Researcher: The target is DUF59 domain-containing protein.
Target sequence: MITKEKIVEVLKSVNDPEIGMDIHTLGLIYDITIKDDSVLIKMTFTSPMCPYGPALLAEVKNKILAVGVKEVAIDLVFEPVWKPSQEVKLMIGIED
Starting nanobody, numbered sequentially from its first residue: EVQLVESGGGLVQAGGSLRLSCVASGITISSHTMAWYRQPPGNERDWVATIQGGNTYYADSVKGRFTVSRDNAKNTLYLQMNSLEPEDTATYYCWDFRLVIWGQGTLVTVSS

This is the structural model for those sequences.
């Protein structure tokens, strides 16, 4: 049985290639929908102009499929505009 | 059986225009975030343009010259390329962010 907790565990293993922190901790995952053996990930990038987007999403799709999920879809959105949380700012060293 | 097939590439003189098409089959793309990428000879694949909902985004190098659009009735993504320069020479790829798939590519060669 595929659970949201298992999907979260997988997403924590996928790093943003520009920042080097996992995409779940960064707050890039807006929603996870599981129906039967299909998963829909609503997510964003740190910027709309991410040149590494295809490689990042290929890693996401492949790792989720490896868990036993039959179908993976990505709902990539740019609204709301991603903003790092205070915790994330401290972890990656962003100065205010 | 889901496929993205690009067409419309070819040889064109600098200053010219081309319209690339990316026809999707096996899936409806009307709500998908989609993009065009290009791979110049001997180089890595670069981002060109993205369409998401009613919004479009462009690389600085093509802004004002290229327009991404889609025709939902034809299930087709377009890239209108105007004022082409030799630096635009590349294989152009259609990309679907929702399905995480590439098209096969179409070659554009811009001669001086």
């Amino acid at each position: 049985m595929i659970t949201k907790e298992k999907i979260v565990e997988v997403l924590k293993s996928v790093n943003d290639p520009e920042i080097g922190m996992d995409i779940h901790t960064l707050g890039l995952i807006y929603d996870i929908t599981i129906k039967d053996d299909s998963v829909l990930i609503k997510m964003t990038f740190t910027s709309p102009m991410c040149p590494y987007g295809p490689a990042l999403l290929a890693e996401v799709k492949n790792k989720i499929l490896a868990v036993g999920v039959k179908e993976v879809a990505i709902d990539l959105v740019f609204e709301p505009v991603w903003k790092p949380s205070q915790e994330v700012k401290l972890m990656i060293g962003i100065e205010d | 059986e889901v496929q993205l097939v690009e067409s419309g590439g070819g040889l064109v003189q600098a200053g010219g225009s081309l319209r690339l098409s990316c026809v999707a089959s096996g899936i409806t793309i009307s709500s998908h975030t989609m993009a065009w990428y290009r791979q110049p000879p001997g180089n890595e694949r670069d981002w060109v343009a993205t369409i998401q909902g009613g919004n479009t985004y462009y690389a600085d190098s093509v802004k004002g010259r290229f327009t991404v659009s889609r025709d939902n009735a034809k299930n087709t993504l377009y890239l209108q390329m105007n004022s082409l320069e030799p630096e635009d020479t590349a294989t152009y790829y259609c990309w679907d962010f929702r399905l995480v798939i590439w098209g096969q590519g179409t070659l554009v060669t811009v001669s001086s």
Every structure and every effect on binding discussed here is a computer prediction, not a measurement.

Researcher: The first step pairs two mutations, Tyr58 to Arg in CDR2 and Leu99 to Pro in CDR3. Tyr58 only grazes the target's Met49, while the backbone of Leu99 hydrogen-bonds to the target's Lys61. What happens?

Modeller: The pair is expected to reduce affinity strongly, so the starting design stays the best design so far. The model finds no arrangement it trusts, so there are no new contacts to read. Proline stiffens a backbone, which may disturb the loop at 99, but the two mutations can't be separated.

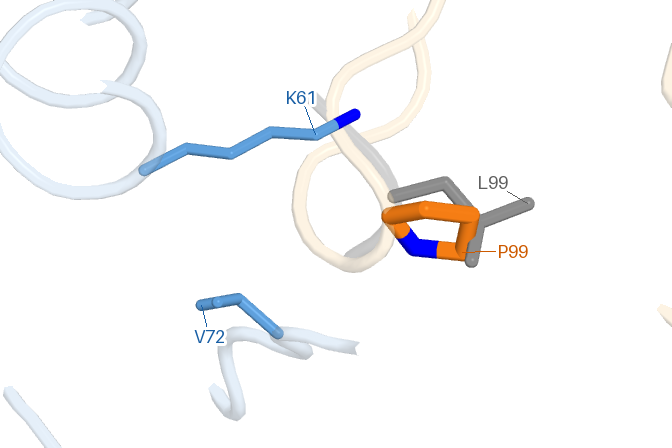
Leu99 to Pro near the target's Lys61 and Val72, with the old side chain gray, the new one orange and the target's residues blue, the variant laid onto the earlier design's pose. Here and below, any dashes link polar atoms that lie close in one sampled model; the discussion ignores those that don't recur across predictions.

Researcher: Next is a single mutation in CDR3, Arg98 to Ile. Arg98 shares a backbone-to-backbone hydrogen bond with Ile74, on a strand of the target, and its side chain lies against that same residue. Does a greasy side chain do as well there?

Modeller: No. Affinity is expected to fall sharply, and the mutation is dropped. The complex is no longer predicted with confidence, so the fate of the backbone bond is unknown. Isoleucine lacks arginine's positive charge, and that loss may be what hurts.

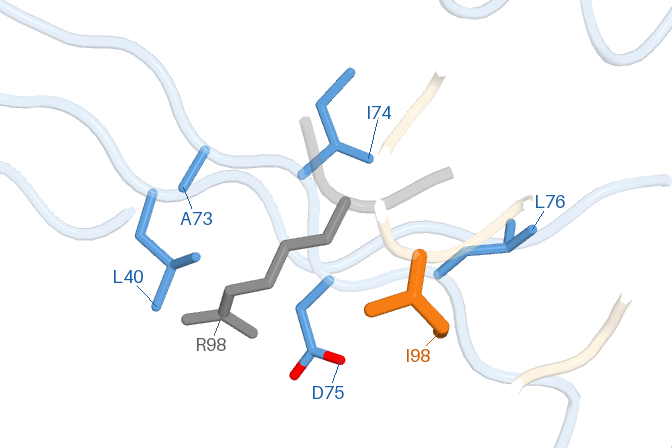
Arg98 to Ile beside the target's Leu40, Ala73, Ile74, Asp75 and Leu76.

Researcher: Then position 98 changes to a different residue, Arg98 to Lys, together with Trp95 to Leu, also in CDR3. Trp95 sits against Pro54, on a helix of the target.

Modeller: This step is expected to enhance affinity, and both mutations are carried forward. Leu95 still meets Pro54. Lys98 keeps the backbone bond with Ile74, and its side chain now lies along Ala73. Nearby, the binder's Gln52 gains contact with Val77 and its Phe97 with Pro54. Lysine preserves the positive charge, which may help, though neither mutation can claim the gain alone.

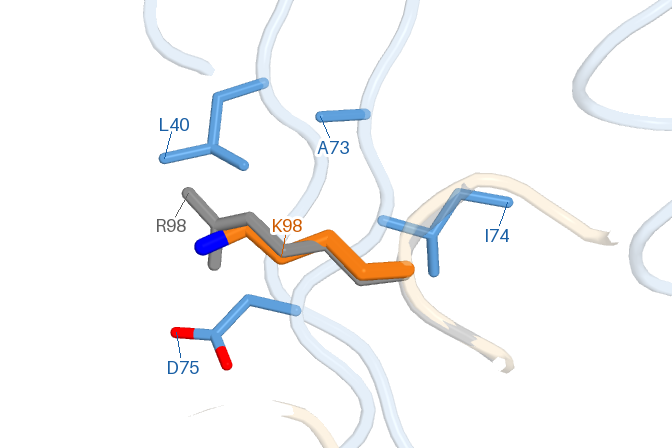
Arg98 to Lys beside the target's Leu40, Ala73, Ile74 and Asp75.

Researcher: In CDR1, Thr33 touches the target's Leu76, and its side chain hydrogen-bonds to that residue's backbone. The step makes Thr33 to Ile, along with Tyr58 to Phe in CDR2, where the tyrosine has only its faint contact with Met49.

Modeller: The combination is expected to reduce affinity by a large margin, so the best design so far is unchanged. Again the prediction settles on no reliable complex. Isoleucine is bulkier than threonine and may not fit against Leu76, but Tyr58 changed at the same time, so this is only a suspicion.

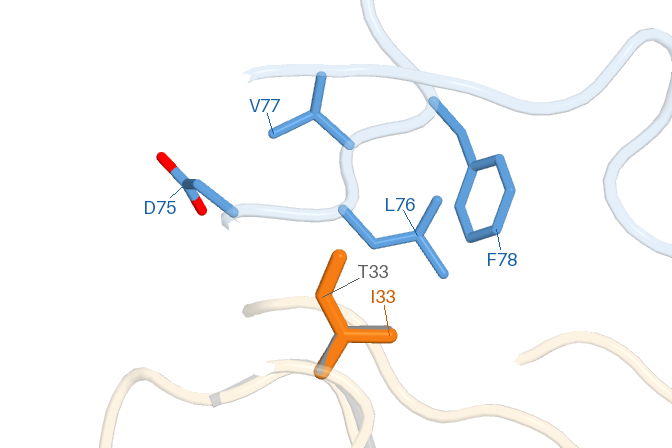
Thr33 to Ile near the target's Asp75, Leu76, Val77 and Phe78, with the variant laid onto the earlier design's pose.

Researcher: Two neighbours in CDR3 come next: Leu99 to Glu and Val100 to Ile. The backbone of Leu99 bonds to Lys61, and Val100 nestles against Leu57, Ala58 and Lys61 on the target's helix.

Modeller: A large loss of affinity is expected, and neither mutation is kept. With no dependable placement for the binder, the contacts can't explain the result. Glutamate brings a negative charge where leucine had none, and isoleucine is slightly larger than valine. The step doesn't show which matters.

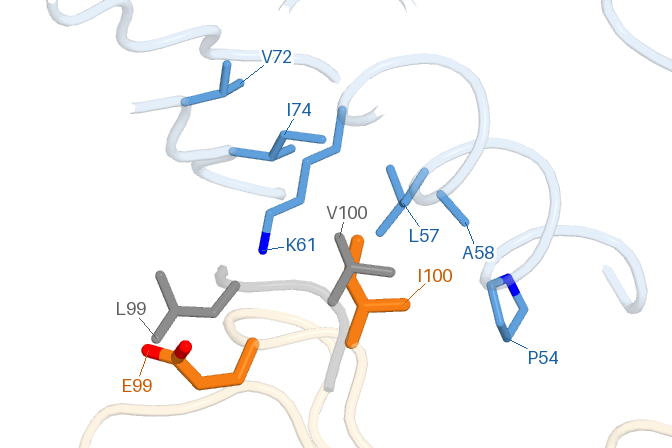
Val100 to Ile and Leu99 to Glu near the target's Pro54, Leu57, Ala58, Lys61, Val72 and Ile74.

Researcher: What about Gln52 to Ile in CDR2 with Lys98 to Phe in CDR3? Gln52 touches Val77 and Phe78, in a loop of the target. Lys98 has its Ala73 contact and the backbone bond with Ile74.

Modeller: Together they are expected to reduce affinity severely, so both are discarded. The binder can't be placed with confidence. Phenylalanine, like the isoleucine tried earlier at 98, carries no positive charge, which may contribute. Gln52 changed too, so the blame stays shared.

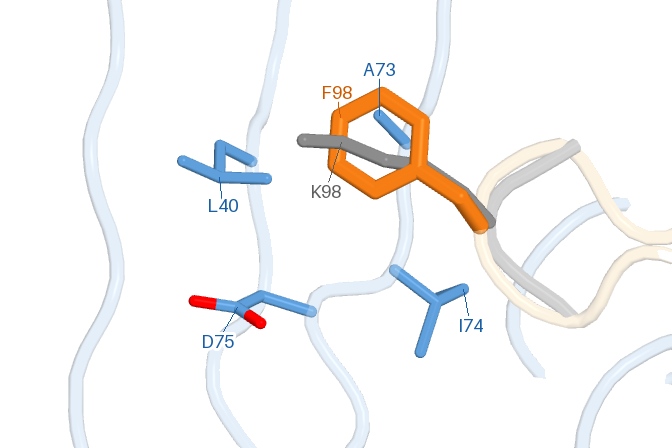
Lys98 to Phe beside the target's Leu40, Ala73, Ile74 and Asp75.

Researcher: Back to CDR1 for a lone mutation, Thr33 to Asn. The threonine still has its contact with Leu76 and its side-chain hydrogen bond to the backbone there. Asparagine is polar as well.

Modeller: Even so, affinity is expected to drop steeply, and threonine stays. No trustworthy complex emerges. Being polar is evidently not enough at this position. Asparagine is larger than threonine, so limited room is a plausible reason, and this time no second mutation clouds the picture.

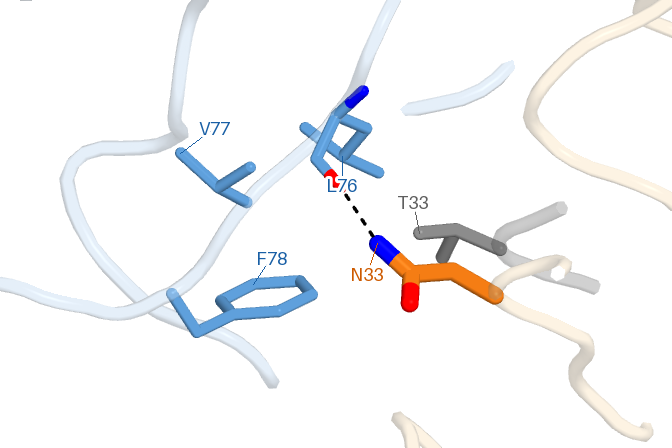
Thr33 to Asn near the target's Leu76, Val77 and Phe78.

Researcher: Another single mutation: Leu95 to Phe in CDR3. The leucine rests against the target's Pro54.

Modeller: This one is expected to enhance affinity, and Phe95 joins the best design so far. The listed contact is the same, Pro54, so the contacts alone don't account for the gain. An aromatic ring offers a flat face to a proline, which may make for a better fit than leucine's branched chain.

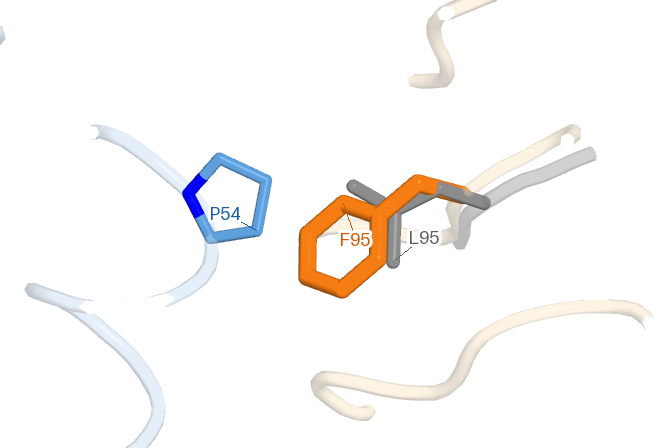
Leu95 to Phe against the target's Pro54.

Researcher: Now Thr33 to Ala and Phe97 to Tyr together. Thr33 has its contact and side-chain hydrogen bond at Leu76. Phe97, in CDR3, reaches Phe45, Pro54, Leu57 and Leu76 on the target.

Modeller: The pair is expected to enhance affinity, so both mutations are carried forward. Ala33 still touches Leu76 but gives up the side-chain hydrogen bond. Tyr97 holds on to Phe45, Leu57 and Leu76, without the Pro54 contact. Alanine is smaller than threonine, which agrees with the failure of bulkier residues at 33. How the gain divides between the two is unknown.

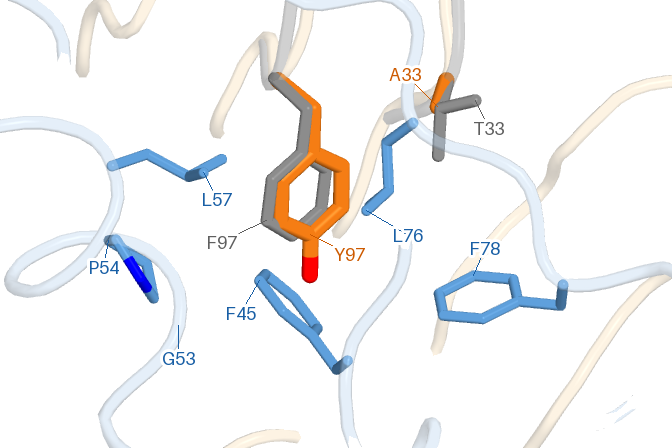
Phe97 to Tyr and Thr33 to Ala near the target's Phe45, Gly53, Pro54, Leu57, Leu76 and Phe78.

Researcher: The following step joins Gln52 to His in CDR2 with Val100 to Arg in CDR3. Gln52 now touches Phe78 only, and Val100 still sits among Leu57, Ala58 and Lys61.

Modeller: Affinity is expected to fall heavily, and the best design so far stands. The predicted complex is too uncertain to interpret. Arginine would put a positive charge close to the target's own positive Lys61, so repulsion is a reasonable guess, but histidine's share can't be ruled out.

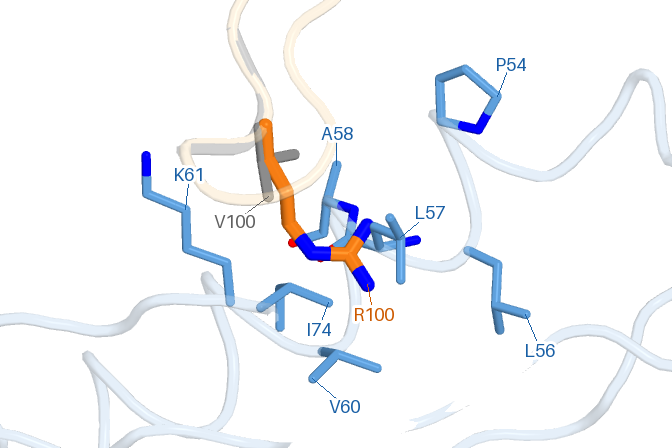
Val100 to Arg near the target's Pro54, Leu56, Leu57, Ala58, Val60, Lys61 and Ile74, with the variant laid onto the earlier design's pose.

Researcher: Two more in CDR3: Tyr97 to Arg and Lys98 to Ile. Tyr97 lies against Phe45, Leu57 and Leu76, while Lys98 now touches both Ala73 and Ile74 and keeps its backbone bond with Ile74.

Modeller: These are expected to reduce affinity greatly, and neither is adopted. Once more the binder has no convincing position. Arg97 would place a charge among greasy target residues, a likely handicap. Isoleucine at 98 also failed alone on the starting design, so either mutation could be responsible.

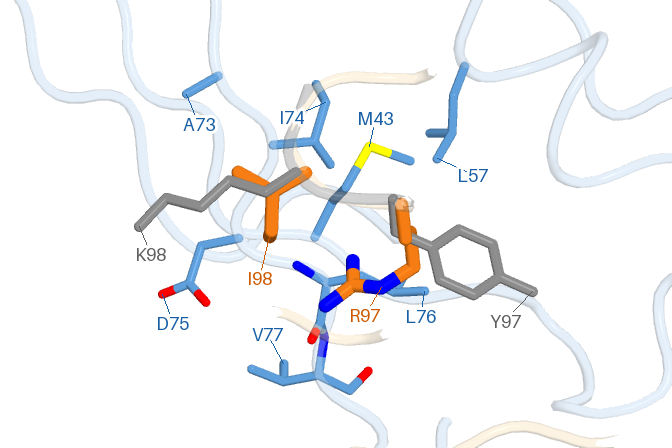
Tyr97 to Arg and Lys98 to Ile near the target's Met43, Leu57, Ala73, Ile74, Asp75, Leu76 and Val77, with the variant laid onto the earlier design's pose.

Researcher: Suppose Phe95 to Tyr is combined with Lys98 to Leu. Phe95 meets Pro54, and Lys98 has the contacts just described.

Modeller: A steep loss of affinity is expected, so both are rejected. Here the complex is modelled clearly, and both new residues keep every listed contact of the old ones. The visible change is at the binder's Tyr37, in the framework, which loses its side-chain hydrogen bond to the backbone of Cys50 and its contact with Pro51. The contacts don't show which mutation causes that.

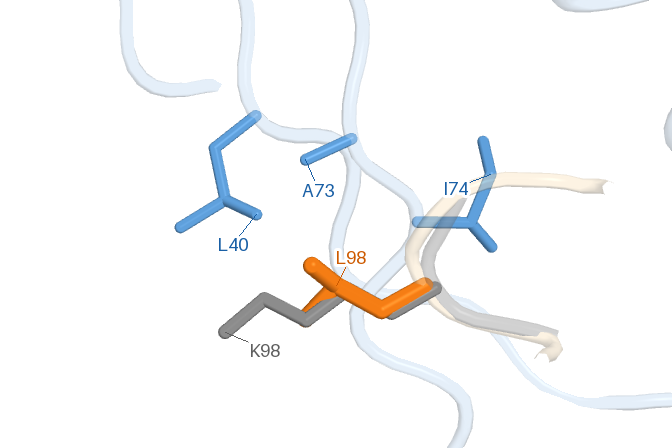
Lys98 to Leu beside the target's Leu40, Ala73 and Ile74.

Researcher: Next come Tyr57 to Ile in CDR2 and Leu99 to Gly in CDR3. Tyr57 spans Pro48 and Phe78 in the target's loops, and Leu99 has its backbone bond to Lys61.

Modeller: The two are expected to reduce affinity markedly, far below the best design so far, which is retained. Gly99 keeps the backbone bond. Ile57 touches Pro48 and Met49 but loses Phe78, perhaps because it has no aromatic ring to offer. The binder's Trp47 gains Pro51, while Tyr37 loses its bond to Cys50. The separate effects remain unresolved.

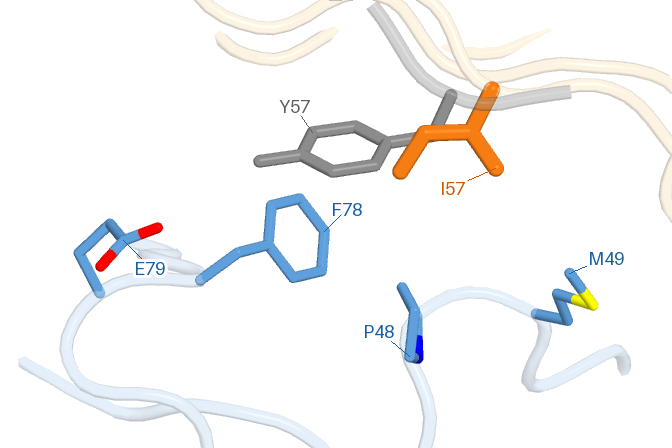
Tyr57 to Ile near the target's Pro48, Met49, Phe78 and Glu79.

Researcher: And Tyr57 to Leu, with Phe95 to Trp? The old residues touch Pro48 and Phe78 from position 57, and Pro54 from position 95.

Modeller: Affinity is again expected to fall by a wide margin, and the pair is set aside. The new leucine keeps Phe78 but loses Pro48. Trp95 keeps Pro54 and adds the target's Leu57, yet that extra contact doesn't rescue the design. Leucine, too, lacks tyrosine's ring, a possible cause.

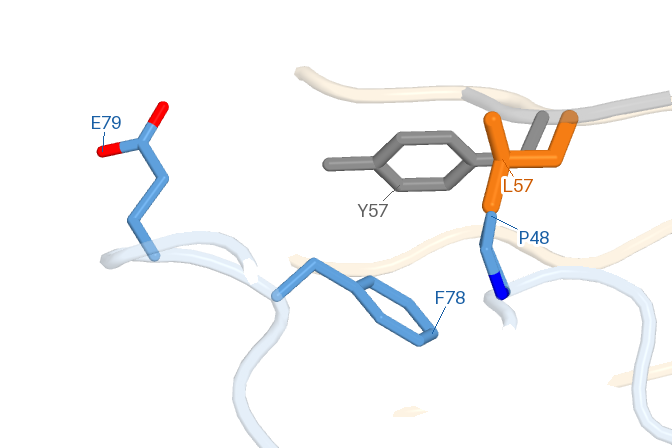
Tyr57 to Leu near the target's Pro48, Phe78 and Glu79.

Researcher: That leaves Trp95 untested by itself. The step is Phe95 to Trp alone, at the contact with Pro54.

Modeller: It is expected to reduce affinity, plainly but less drastically than the previous pair, so Phe95 remains. The difference suggests that losing Tyr57 did further harm. Trp95 still meets Pro54, but Tyr37 loses both its hydrogen bond to Cys50 and its contact with Pro51. Tryptophan's greater size may be the problem.

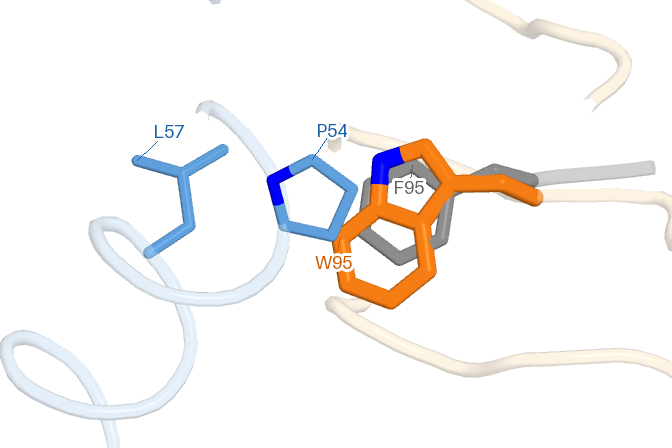
Phe95 to Trp near the target's Pro54 and Leu57.

Researcher: Position 97 gets a single mutation as well, Tyr97 to Met, replacing a residue that touches Phe45, Leu57 and Leu76.

Modeller: That is expected to reduce affinity sharply, and Tyr97 stays. Methionine keeps Leu57 and Leu76 but loses Phe45, and Tyr37 lets go of Pro51. Methionine is greasy but not aromatic, so the missing ring is a likely reason.

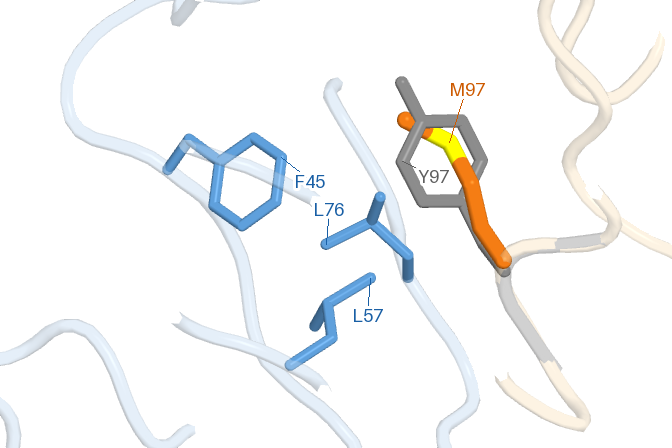
Tyr97 to Met near the target's Phe45, Leu57 and Leu76.

Researcher: Then Phe95 to Tyr returns, now with Tyr97 to Leu. The starting contacts are Pro54 for Phe95, and Phe45, Leu57 and Leu76 for Tyr97.

Modeller: The outcome is another large expected loss of affinity, with nothing carried forward. Tyr95 holds Pro54. Leu97 loses Phe45, just as methionine did, perhaps again for want of a ring. Gln52 gains a side-chain hydrogen bond to the backbone of Leu76, but Tyr37 loses Cys50 and Pro51. Tyr95 may share the blame.

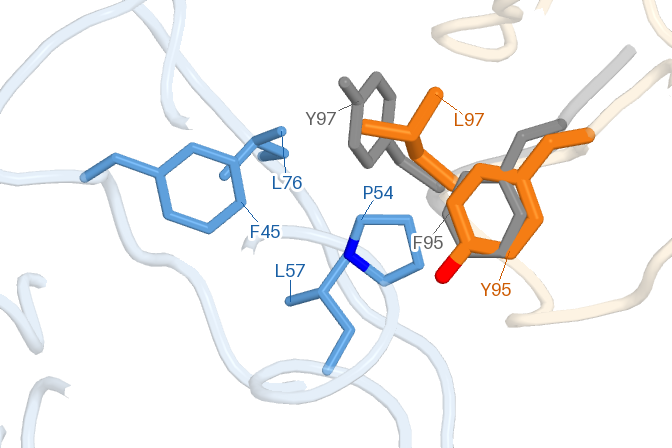
Tyr97 to Leu and Phe95 to Tyr near the target's Phe45, Pro54, Leu57 and Leu76.

Researcher: The next step makes Ala33 to Phe in CDR1 and Ile101 to Phe in CDR3. Ala33 touches Leu76, and Ile101 has just a marginal contact with Lys61.

Modeller: Both are turned down, because affinity is expected to collapse relative to the best design so far. No believable complex is predicted. Phenylalanine is far larger than alanine, which fits the idea of tight space at 33, though Ile101 changed as well.

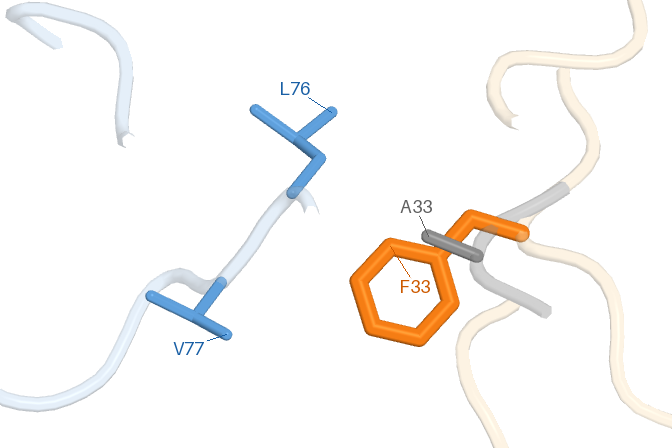
Ala33 to Phe near the target's Leu76 and Val77.

Researcher: Which design stands at the end?

Modeller: The one carrying Thr33 to Ala, Trp95 to Phe, Phe97 to Tyr and Arg98 to Lys. Its affinity is predicted to be far better than the starting design's, and its complex is modelled with confidence.
Final sequence: EVQLVESGGGLVQAGGSLRLSCVASGITISSHAMAWYRQPPGNERDWVATIQGGNTYYADSVKGRFTVSRDNAKNTLYLQMNSLEPEDTATYYCFDYKLVIWGQGTLVTVSS

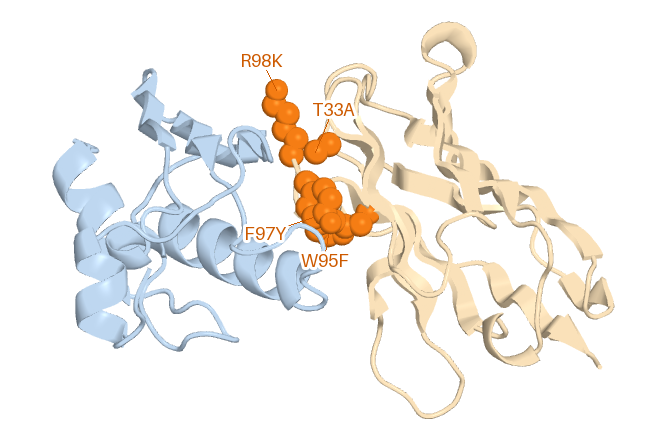
The whole final complex, with the target pale blue, the binder pale orange, and the side chains that differ from the start shown as orange spheres.

Researcher: So what does this target want from a binder?

Modeller: The predictions favor a CDR3 that does most of the work. Position 95 wants a phenylalanine against Pro54; tryptophan is predicted to be worse, and tyrosine was tried only in losing pairs. Position 97 wants an aromatic ring among Phe45, Leu57 and Leu76, not methionine, and probably not leucine or arginine. Position 98 favors lysine, beside Ala73 and Ile74; every uncharged replacement lost, though only isoleucine was tested alone.

At 33, a small residue facing Leu76 looks best, and larger ones are to be avoided. Tyr57 is worth keeping for Pro48 and Phe78. Leu99, Val100 and Gln52 are also safer left alone, but they changed only in pairs, so that advice is weaker. Finally, watch Tyr37: its contacts with Cys50 and Pro51 were wholly or partly lost in several losing designs, even where the mutated residue kept its own.